Student: The target is a DUF2187 family protein from Lactobacillales: MKIEFITQTPFGTIISLDDFAPDSKVIGAYITVDGKTLHQIKGIAVELRTEILVNKTDKLIEGQEVKFLQVA

The starting nanobody is: DVQLVESGGGLVQPGGSLRLSCAASESTFTRYTTAWYRQGPGEQRELVAVIPSTGNIRYADSVKGRFTISRDNAKNMVYLLMSNLRPEDTAVYYCNRTSYGPWGQGTQVTVSS

Predicted complex (target, then binder):
């Protein structure tokens, strides 16, 4: 799935996706766009599960392909 | 960003049908994930239906089997077809690409005998 757009907020960066995040528990899990840098999911919109929250310091760009990583 | 305008609301009897429209000022609007929300009298705004740009459509349990969300990329429109309407569906309906606004004026749907 890909990033449609990014919104900066005082609480972090909202990543809007072109598809739903996995139905499993994702808060505390990670995403990666390059297979190297991990970005921790801090939150998810409860009803609109296409929006996730990451840290302000995470560097993500519209159009990047996102992979969700499972937490064991 | 993109301005969204809801239309197609009205007064309808229980069991009736309506089709709501979500129009955008920008030609790429219908390619983004889009959702319909509603807010009834004295209620909090709630999600009704989501059409993601690449994924499967999802509905709130309260409207499954009665409402159908769709998009028409050629017309730059997203629709909500509401069938078998109930008094509980009475609300102002909003479309948005996000869960947090900004929100349009919405379109009023009133289901009453």
């Amino acid at each position: 799935m890909k990033i449609e757009f990014i919104t900066q907020t005082p609480f972090g960066t909202i990543i809007s996706l072109d598809d739903f995040a996995p139905d499993s528990k994702v808060i505390g899990a990670y995403i990666t766009v390059d297979g190297k840098t991990l970005h921790q999911i801090k939150g998810i919109a409860v009803e609109l599960r296409t929006e996730i929250l990451v840290n302000k310091t995470d560097k993500l760009i519209e159009g990047q392909e996102v992979k969700f990583l499972q937490v064991a | 960003d993109v301005q969204l305008v809801e239309s197609g609301g009205g007064l309808v009897q229980p069991g009736g049908s309506l089709r709501l429209s979500c129009a955008a000022s920008e030609s790429t609007f219908t390619r983004y994930t889009t959702a319909w929300y509603r807010q009834g009298p004295g209620e909090q705004r709630e999600l009704v239906a989501v059409i993601p740009s690449t994924g499967n459509i999802r509905y709130a349990d309260s409207v499954k089997g009665r409402f159908t969300i769709s998009r028409d990329n050629a017309k730059n429109m997203v629709y909500l077809l509401m069938s078998n309407l109930r008094p509980e569906d009475t609300a102002v309906y909003y479309c948005n690409r996000t869960s947090y606004g900004p929100w349009g004026q919405g379109t009023q749907v009133t289901v009453s005998s």

Every structure and binding effect discussed here is computed rather than measured.

What does S53M/R58S do, numbering sequentially along each chain?

Tutor: The predicted effect is strongly negative. In the starting design, CDR2's Ser53 hydrogen-bonds to the target's Glu4 and Asp18, while Arg58 lies against target Phe20 and forms a salt bridge with Asp23. The variant has no reliable placement, so its new contacts are unknown.

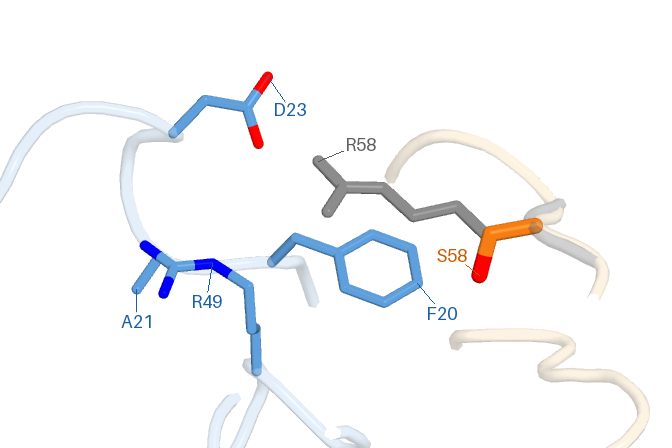
R58S, with the variant laid onto the earlier pose near target Phe20, Asp23 and Arg49; old side chains are gray, new ones orange and target residues blue. In every panel, a dashed line is a polar contact in that particular model; the text counts only contacts that most of the models share.

Student: What about T54R/R58L?

Tutor: It is expected to hurt badly. Thr54 in CDR2 hydrogen-bonds to the backbone of target Asp18. Arginine lacks its hydroxyl, and leucine at 58 cannot pair with target Asp23. Either could matter, but again the docking is too uncertain to tell.

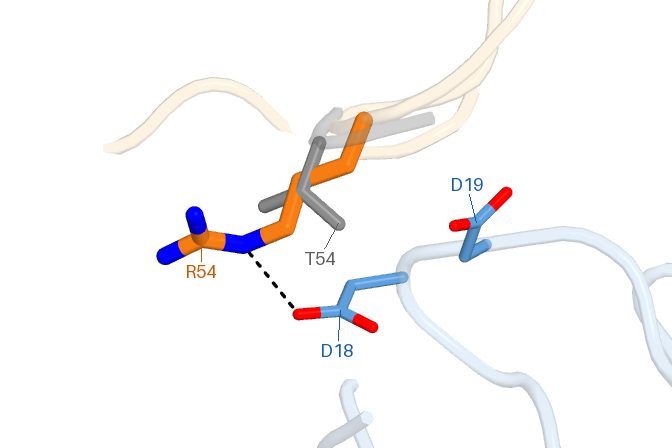
T54R beside target Asp18 and Asp19.

Student: And Y32R/T98S/Y100I?

Tutor: Predicted binding is about unchanged. CDR1's Tyr32 and CDR3's Thr98 rest on target Phe5, while Tyr100 hydrogen-bonds to target Thr7 and packs against Ile14 and Glu51. All three replacements only graze the target, so the contacts don't explain the neutral result. The starting design remains the template.

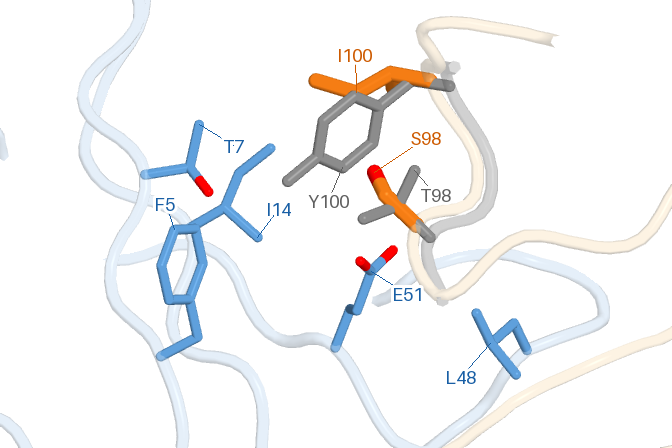
Y100I and T98S near target Phe5, Thr7, Ile14, Leu48 and Glu51.

Student: How does T28G/P52A/T98R fare?

Tutor: It is predicted to bind much more tightly and becomes the template. Binder position 28 makes no lasting contact, Ala52 meets target Phe20 as proline did, and Arg98 keeps the packing on target Phe5. Arginine's reach may help, since in this template it can also hydrogen-bond to target Thr7 and the Ile6 backbone. Binder Thr54 gains a hydrogen bond to target Asp19, though it loses one to Asp18 and Ser53 loses its bond to Glu4. No single mutation can take the credit.

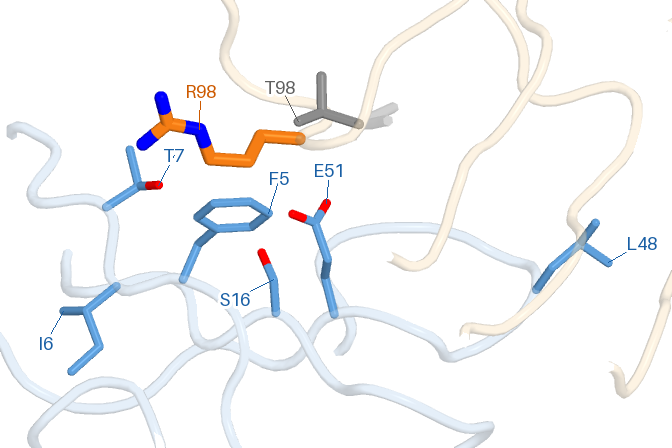
T98R near target Phe5, Ile6 and Thr7.

Student: What happens with S53G/S99T?

Tutor: The predicted effect is positive, and both mutations join the template. Gly53 keeps the backbone pairing with target Asp18, and neighbouring Thr54 regains its second bond there. In CDR3, Thr99 preserves serine's hydrogen bonds to target Glu51 and adds packing, plausibly through its extra methyl group.

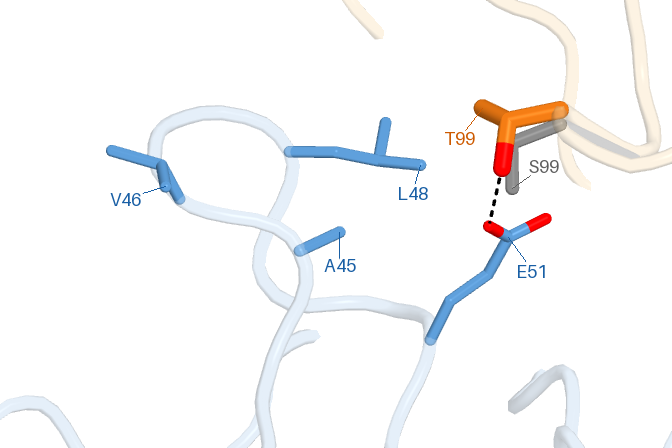
S99T beside target Leu48 and Glu51.

Student: What does N56D/I57G/T99F give?

Tutor: A large negative predicted effect. CDR2's Asn56 hydrogen-bonds to target Asp19 and touches Phe20; aspartate loses both contacts and sets like charges together. Phe99 has no hydroxyl and keeps only the backbone bond to target Glu51. Binder position 57 hardly reaches the target either way, though glycine might loosen the chain.

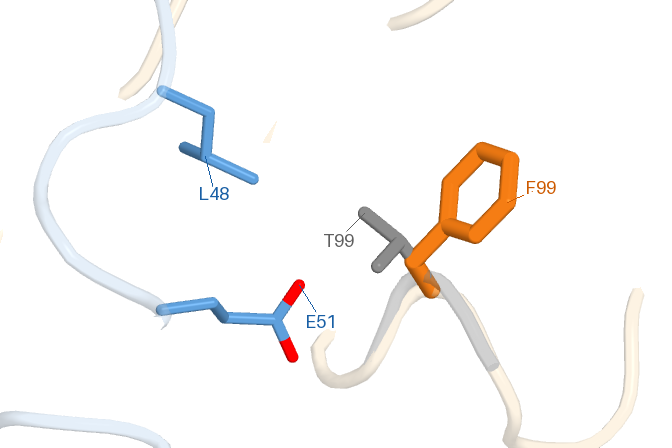
T99F near target Leu48 and Glu51.

Student: How about R98M/T99Y?

Tutor: That variant is predicted to bind far more weakly. Met98 still covers target Phe5 but lacks arginine's hydrogen bonds to Ile6 and Thr7. Tyr99 retains only the backbone bond to target Glu51, its hydroxyl probably sitting too far out. Binder Tyr100 also slips off target Thr7 and Thr9.

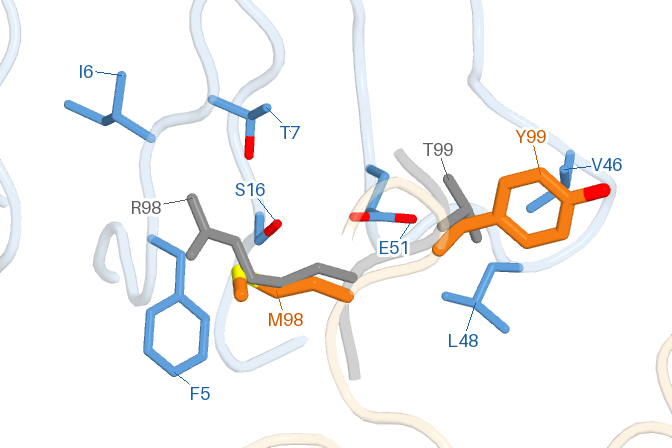
R98M and T99Y near target Phe5, Ile6, Thr7 and Glu51.

Student: And Y32R/G53S/R98N?

Tutor: These are expected to hurt a great deal. Arg32 keeps tyrosine's packing and adds a salt bridge to target Glu4, and Ser53 adds contact with target Asp18. But the short Asn98 gives up target Phe5, Ile6 and Thr7, and binder Arg97 leaves Phe5 too. Those losses may outweigh the new charge pair.

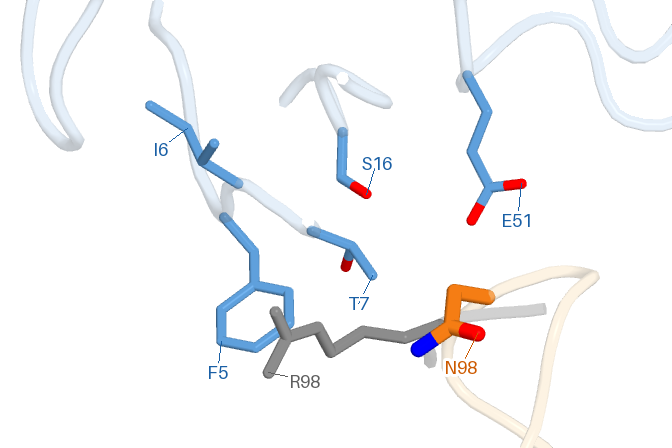
R98N near target Phe5, Thr7, Ser16 and Glu51.

Student: What comes of G53F/Y100R?

Tutor: Much weaker predicted binding. The template's Tyr100 spreads over target Thr7, Thr9, Phe11 and Ile14, a fairly nonpolar patch that arginine only skims. Phe53 packs against target Asp18, but binder Thr54 loses a hydrogen bond there, suggesting that the bulk disturbs the loop.

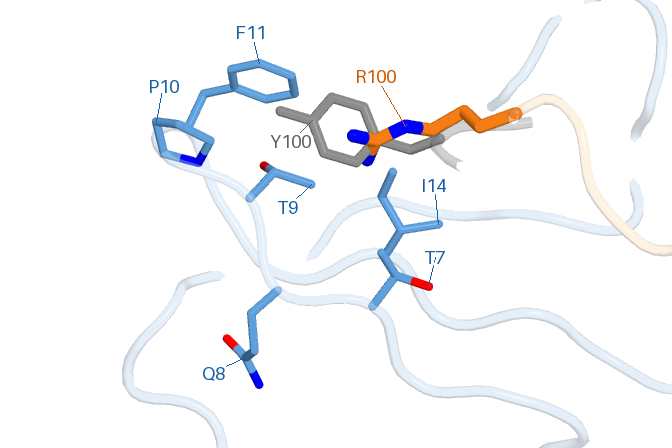
Y100R near target Thr7, Thr9, Phe11 and Ile14.

Student: What is the effect of G53K/N56F/R97I?

Tutor: It is predicted to be strongly negative. Phe56 lies against target Asp19 and Phe20 but cannot make asparagine's hydrogen bond. Lys53 adds packing on target Asp18, and Ile97 in CDR3 touches target Phe5 as arginine did. The missing bond and glycine's lost flexibility are both possible causes.

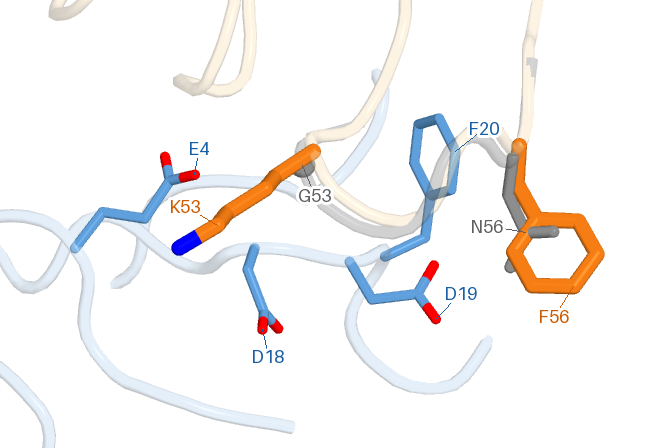
N56F and G53K near target Asp18, Asp19 and Phe20.

Student: Where does T33R/Y100F land?

Tutor: It is expected to bind far more weakly. CDR1's Thr33 hydrogen-bonds to both target Glu4 and the Leu17 backbone. Arginine keeps only its backbone bond to Glu4, reaching instead to target Thr50 and a salt bridge with Glu51. Binder Thr99 stops packing on Glu51, and Phe100 holds only target Ile14. The small hydroxyl at 33 may suit this site better than a long cation.

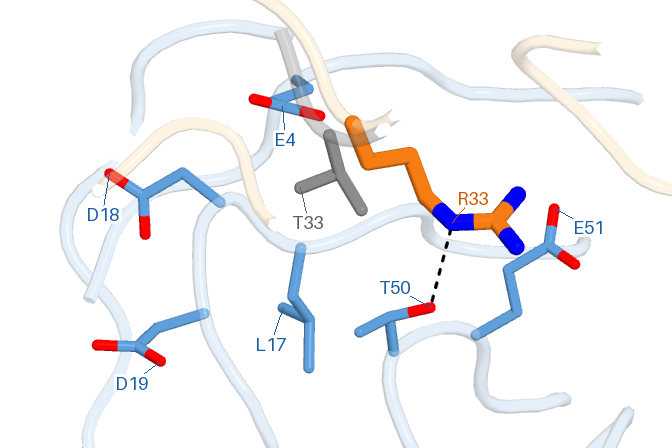
T33R among target Glu4, Leu17, Thr50 and Glu51.

Student: And G53R/I57V?

Tutor: The pair is expected to hurt badly. Arg53 forms a salt bridge with target Asp18, yet binder Thr54 loses a hydrogen bond to that residue's backbone, and Thr99 its packing on target Glu51. Val57, like isoleucine, just brushes target Phe20. Loop geometry seems to matter more here than matching charges.

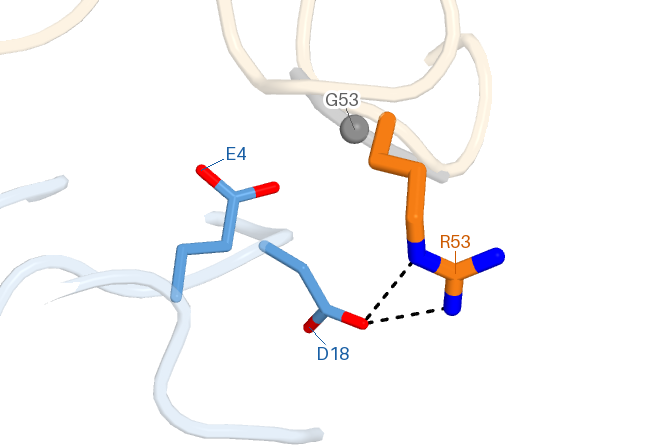
G53R near target Glu4 and Asp18.

Student: What does T54K/R58K/T99L do?

Tutor: The predicted effect is negative. Lys54 stays against target Asp18 and Asp19 but loses threonine's side-chain hydrogen bonds. Lys58 preserves the contacts with target Phe20 and Asp23. Leu99 gains packing on target Leu48 while giving up a hydrogen bond to Glu51. The missing hydroxyls are a likely cost.

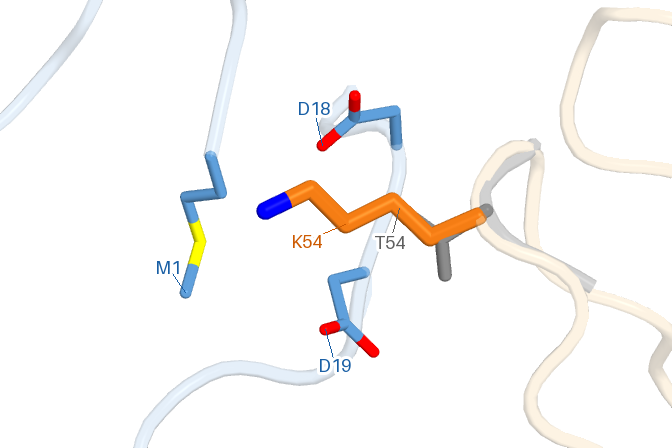
T54K beside target Asp18 and Asp19.

Student: How does A52V/R98D/T99S compare?

Tutor: It is predicted to bind much more weakly. Asp98 abandons target Phe5, Ile6 and Thr7 and brings a negative charge near Glu51, probably repelling it. Ser99 keeps its hydrogen bonds to that glutamate but not the packing. Val52 extends its contact from target Phe20 to Asp18 and Asp19, which could be crowding, as binder Thr33 leaves target Thr50.

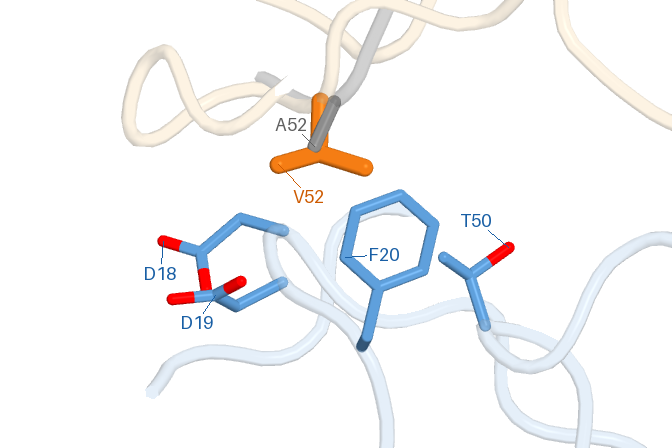
A52V near target Asp18, Asp19, Phe20 and Thr50.

Student: What about T30S/R97Q?

Tutor: This is expected to help, and it becomes the template. Binder position 30 has no stable contact before or after, and Gln97 only brushes target Phe5, where arginine packed. Binder Tyr100 picks up target Pro10, while Ala52 loses Phe20. These small shifts don't clearly explain the gain.

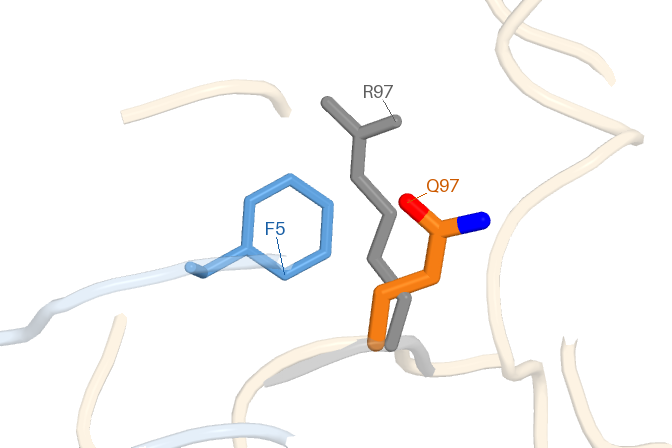
R97Q beside target Phe5.

Student: And G53T/R98T?

Tutor: The predicted effect is large and negative. In this template Arg98's steady contact is its packing on target Phe5, which threonine loses. Thr53 gains a hydrogen bond to target Glu4, but binder Thr54 again loses one to Asp18. Both changes plausibly contribute.

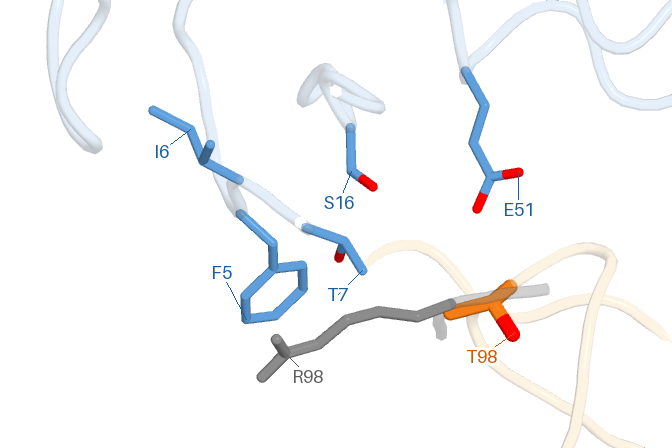
R98T near target Phe5, Thr7 and Glu51.

Student: What does R58E/Y100F give?

Tutor: Weaker predicted binding. Glu58 stays on target Phe20 and trades the Asp23 salt bridge for one with target Arg49, formerly a nearby like charge. Phe100 keeps target Thr9, Phe11 and Ile14 but loses Thr7 and Pro10. The charge swap may be a poor trade, or tyrosine's hydroxyl may help seat its ring.

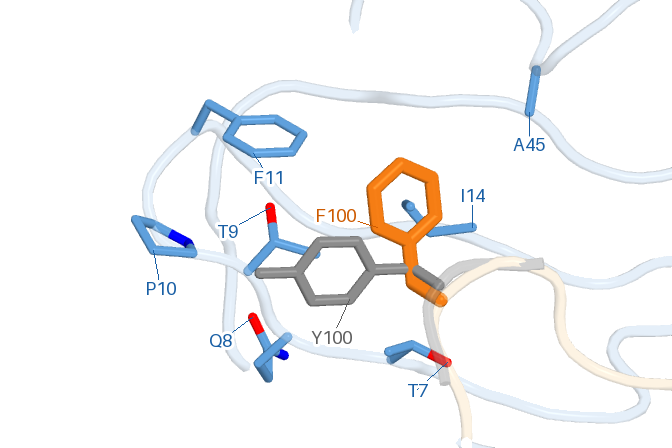
Y100F near target Thr7, Thr9, Pro10, Phe11 and Ile14.

Student: How does R31D/A35F turn out?

Tutor: It is expected to hurt substantially. Asp31 in CDR1, like arginine, scarcely meets target Glu4, though it adds negative charge near an acidic surface. Phe35 packs on target Leu48, which alanine hardly reached, while binder Tyr100 loses target Pro10. The ring might crowd the interface, but the contacts leave the cause unclear.

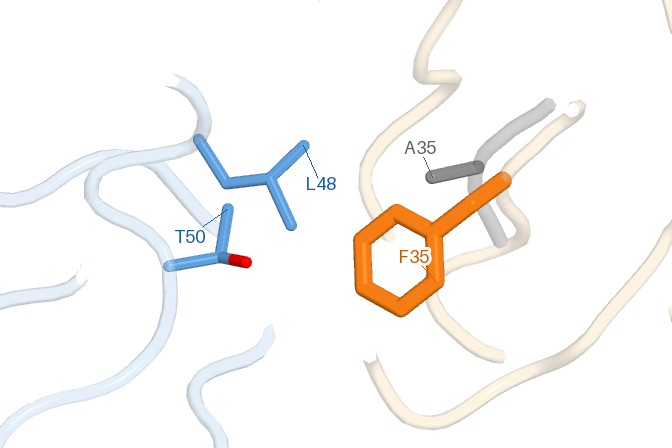
A35F near target Leu48 and Thr50.

Student: Which design is best overall?

Tutor: The one carrying T28G/T30S/P52A/S53G/R97Q/T98R/S99T. Its interface is modelled with confidence, and it is predicted to bind much more tightly than the starting design: DVQLVESGGGLVQPGGSLRLSCAASESGFSRYTTAWYRQGPGEQRELVAVIAGTGNIRYADSVKGRFTISRDNAKNMVYLLMSNLRPEDTAVYYCNQRTYGPWGQGTQVTVSS

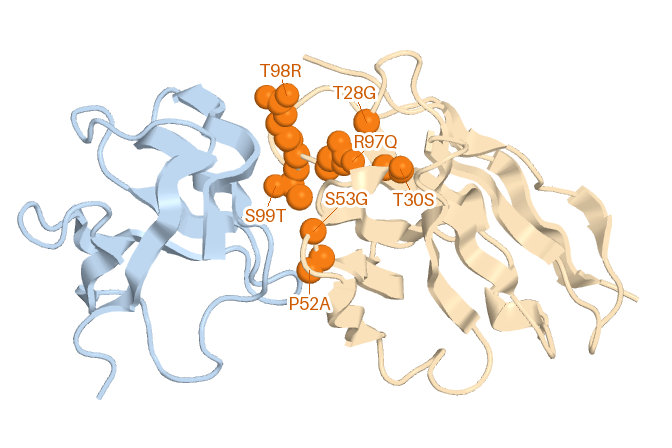
The final complex, with the target pale blue, the binder pale orange and side chains that differ from the start as orange spheres.

Student: So what does this target want from a binder?

Tutor: The predictions favor compact hydrogen-bonding side chains at its acidic residues: binder Thr33 for target Glu4, Thr54 and Asn56 for Asp18 and Asp19, and Thr99 for Glu51. Glycine is favored at binder position 53, where the backbone pairs with the target's.

Larger binder residues cover the nonpolar surfaces: Tyr32 and Arg98 on target Phe5, Tyr100 on the patch from Thr7 to Ile14, and Leu47 and Val50 around Leu48. Binder Arg58 both rests on target Phe20 and pairs with Asp23.

The predictions argue against bulk at binder positions 53 and 99, acidic residues at 56 and 98, shortening Arg98, and new salt bridges that cost existing hydrogen bonds. Because the mutations come in groups, each single-position preference remains an inference.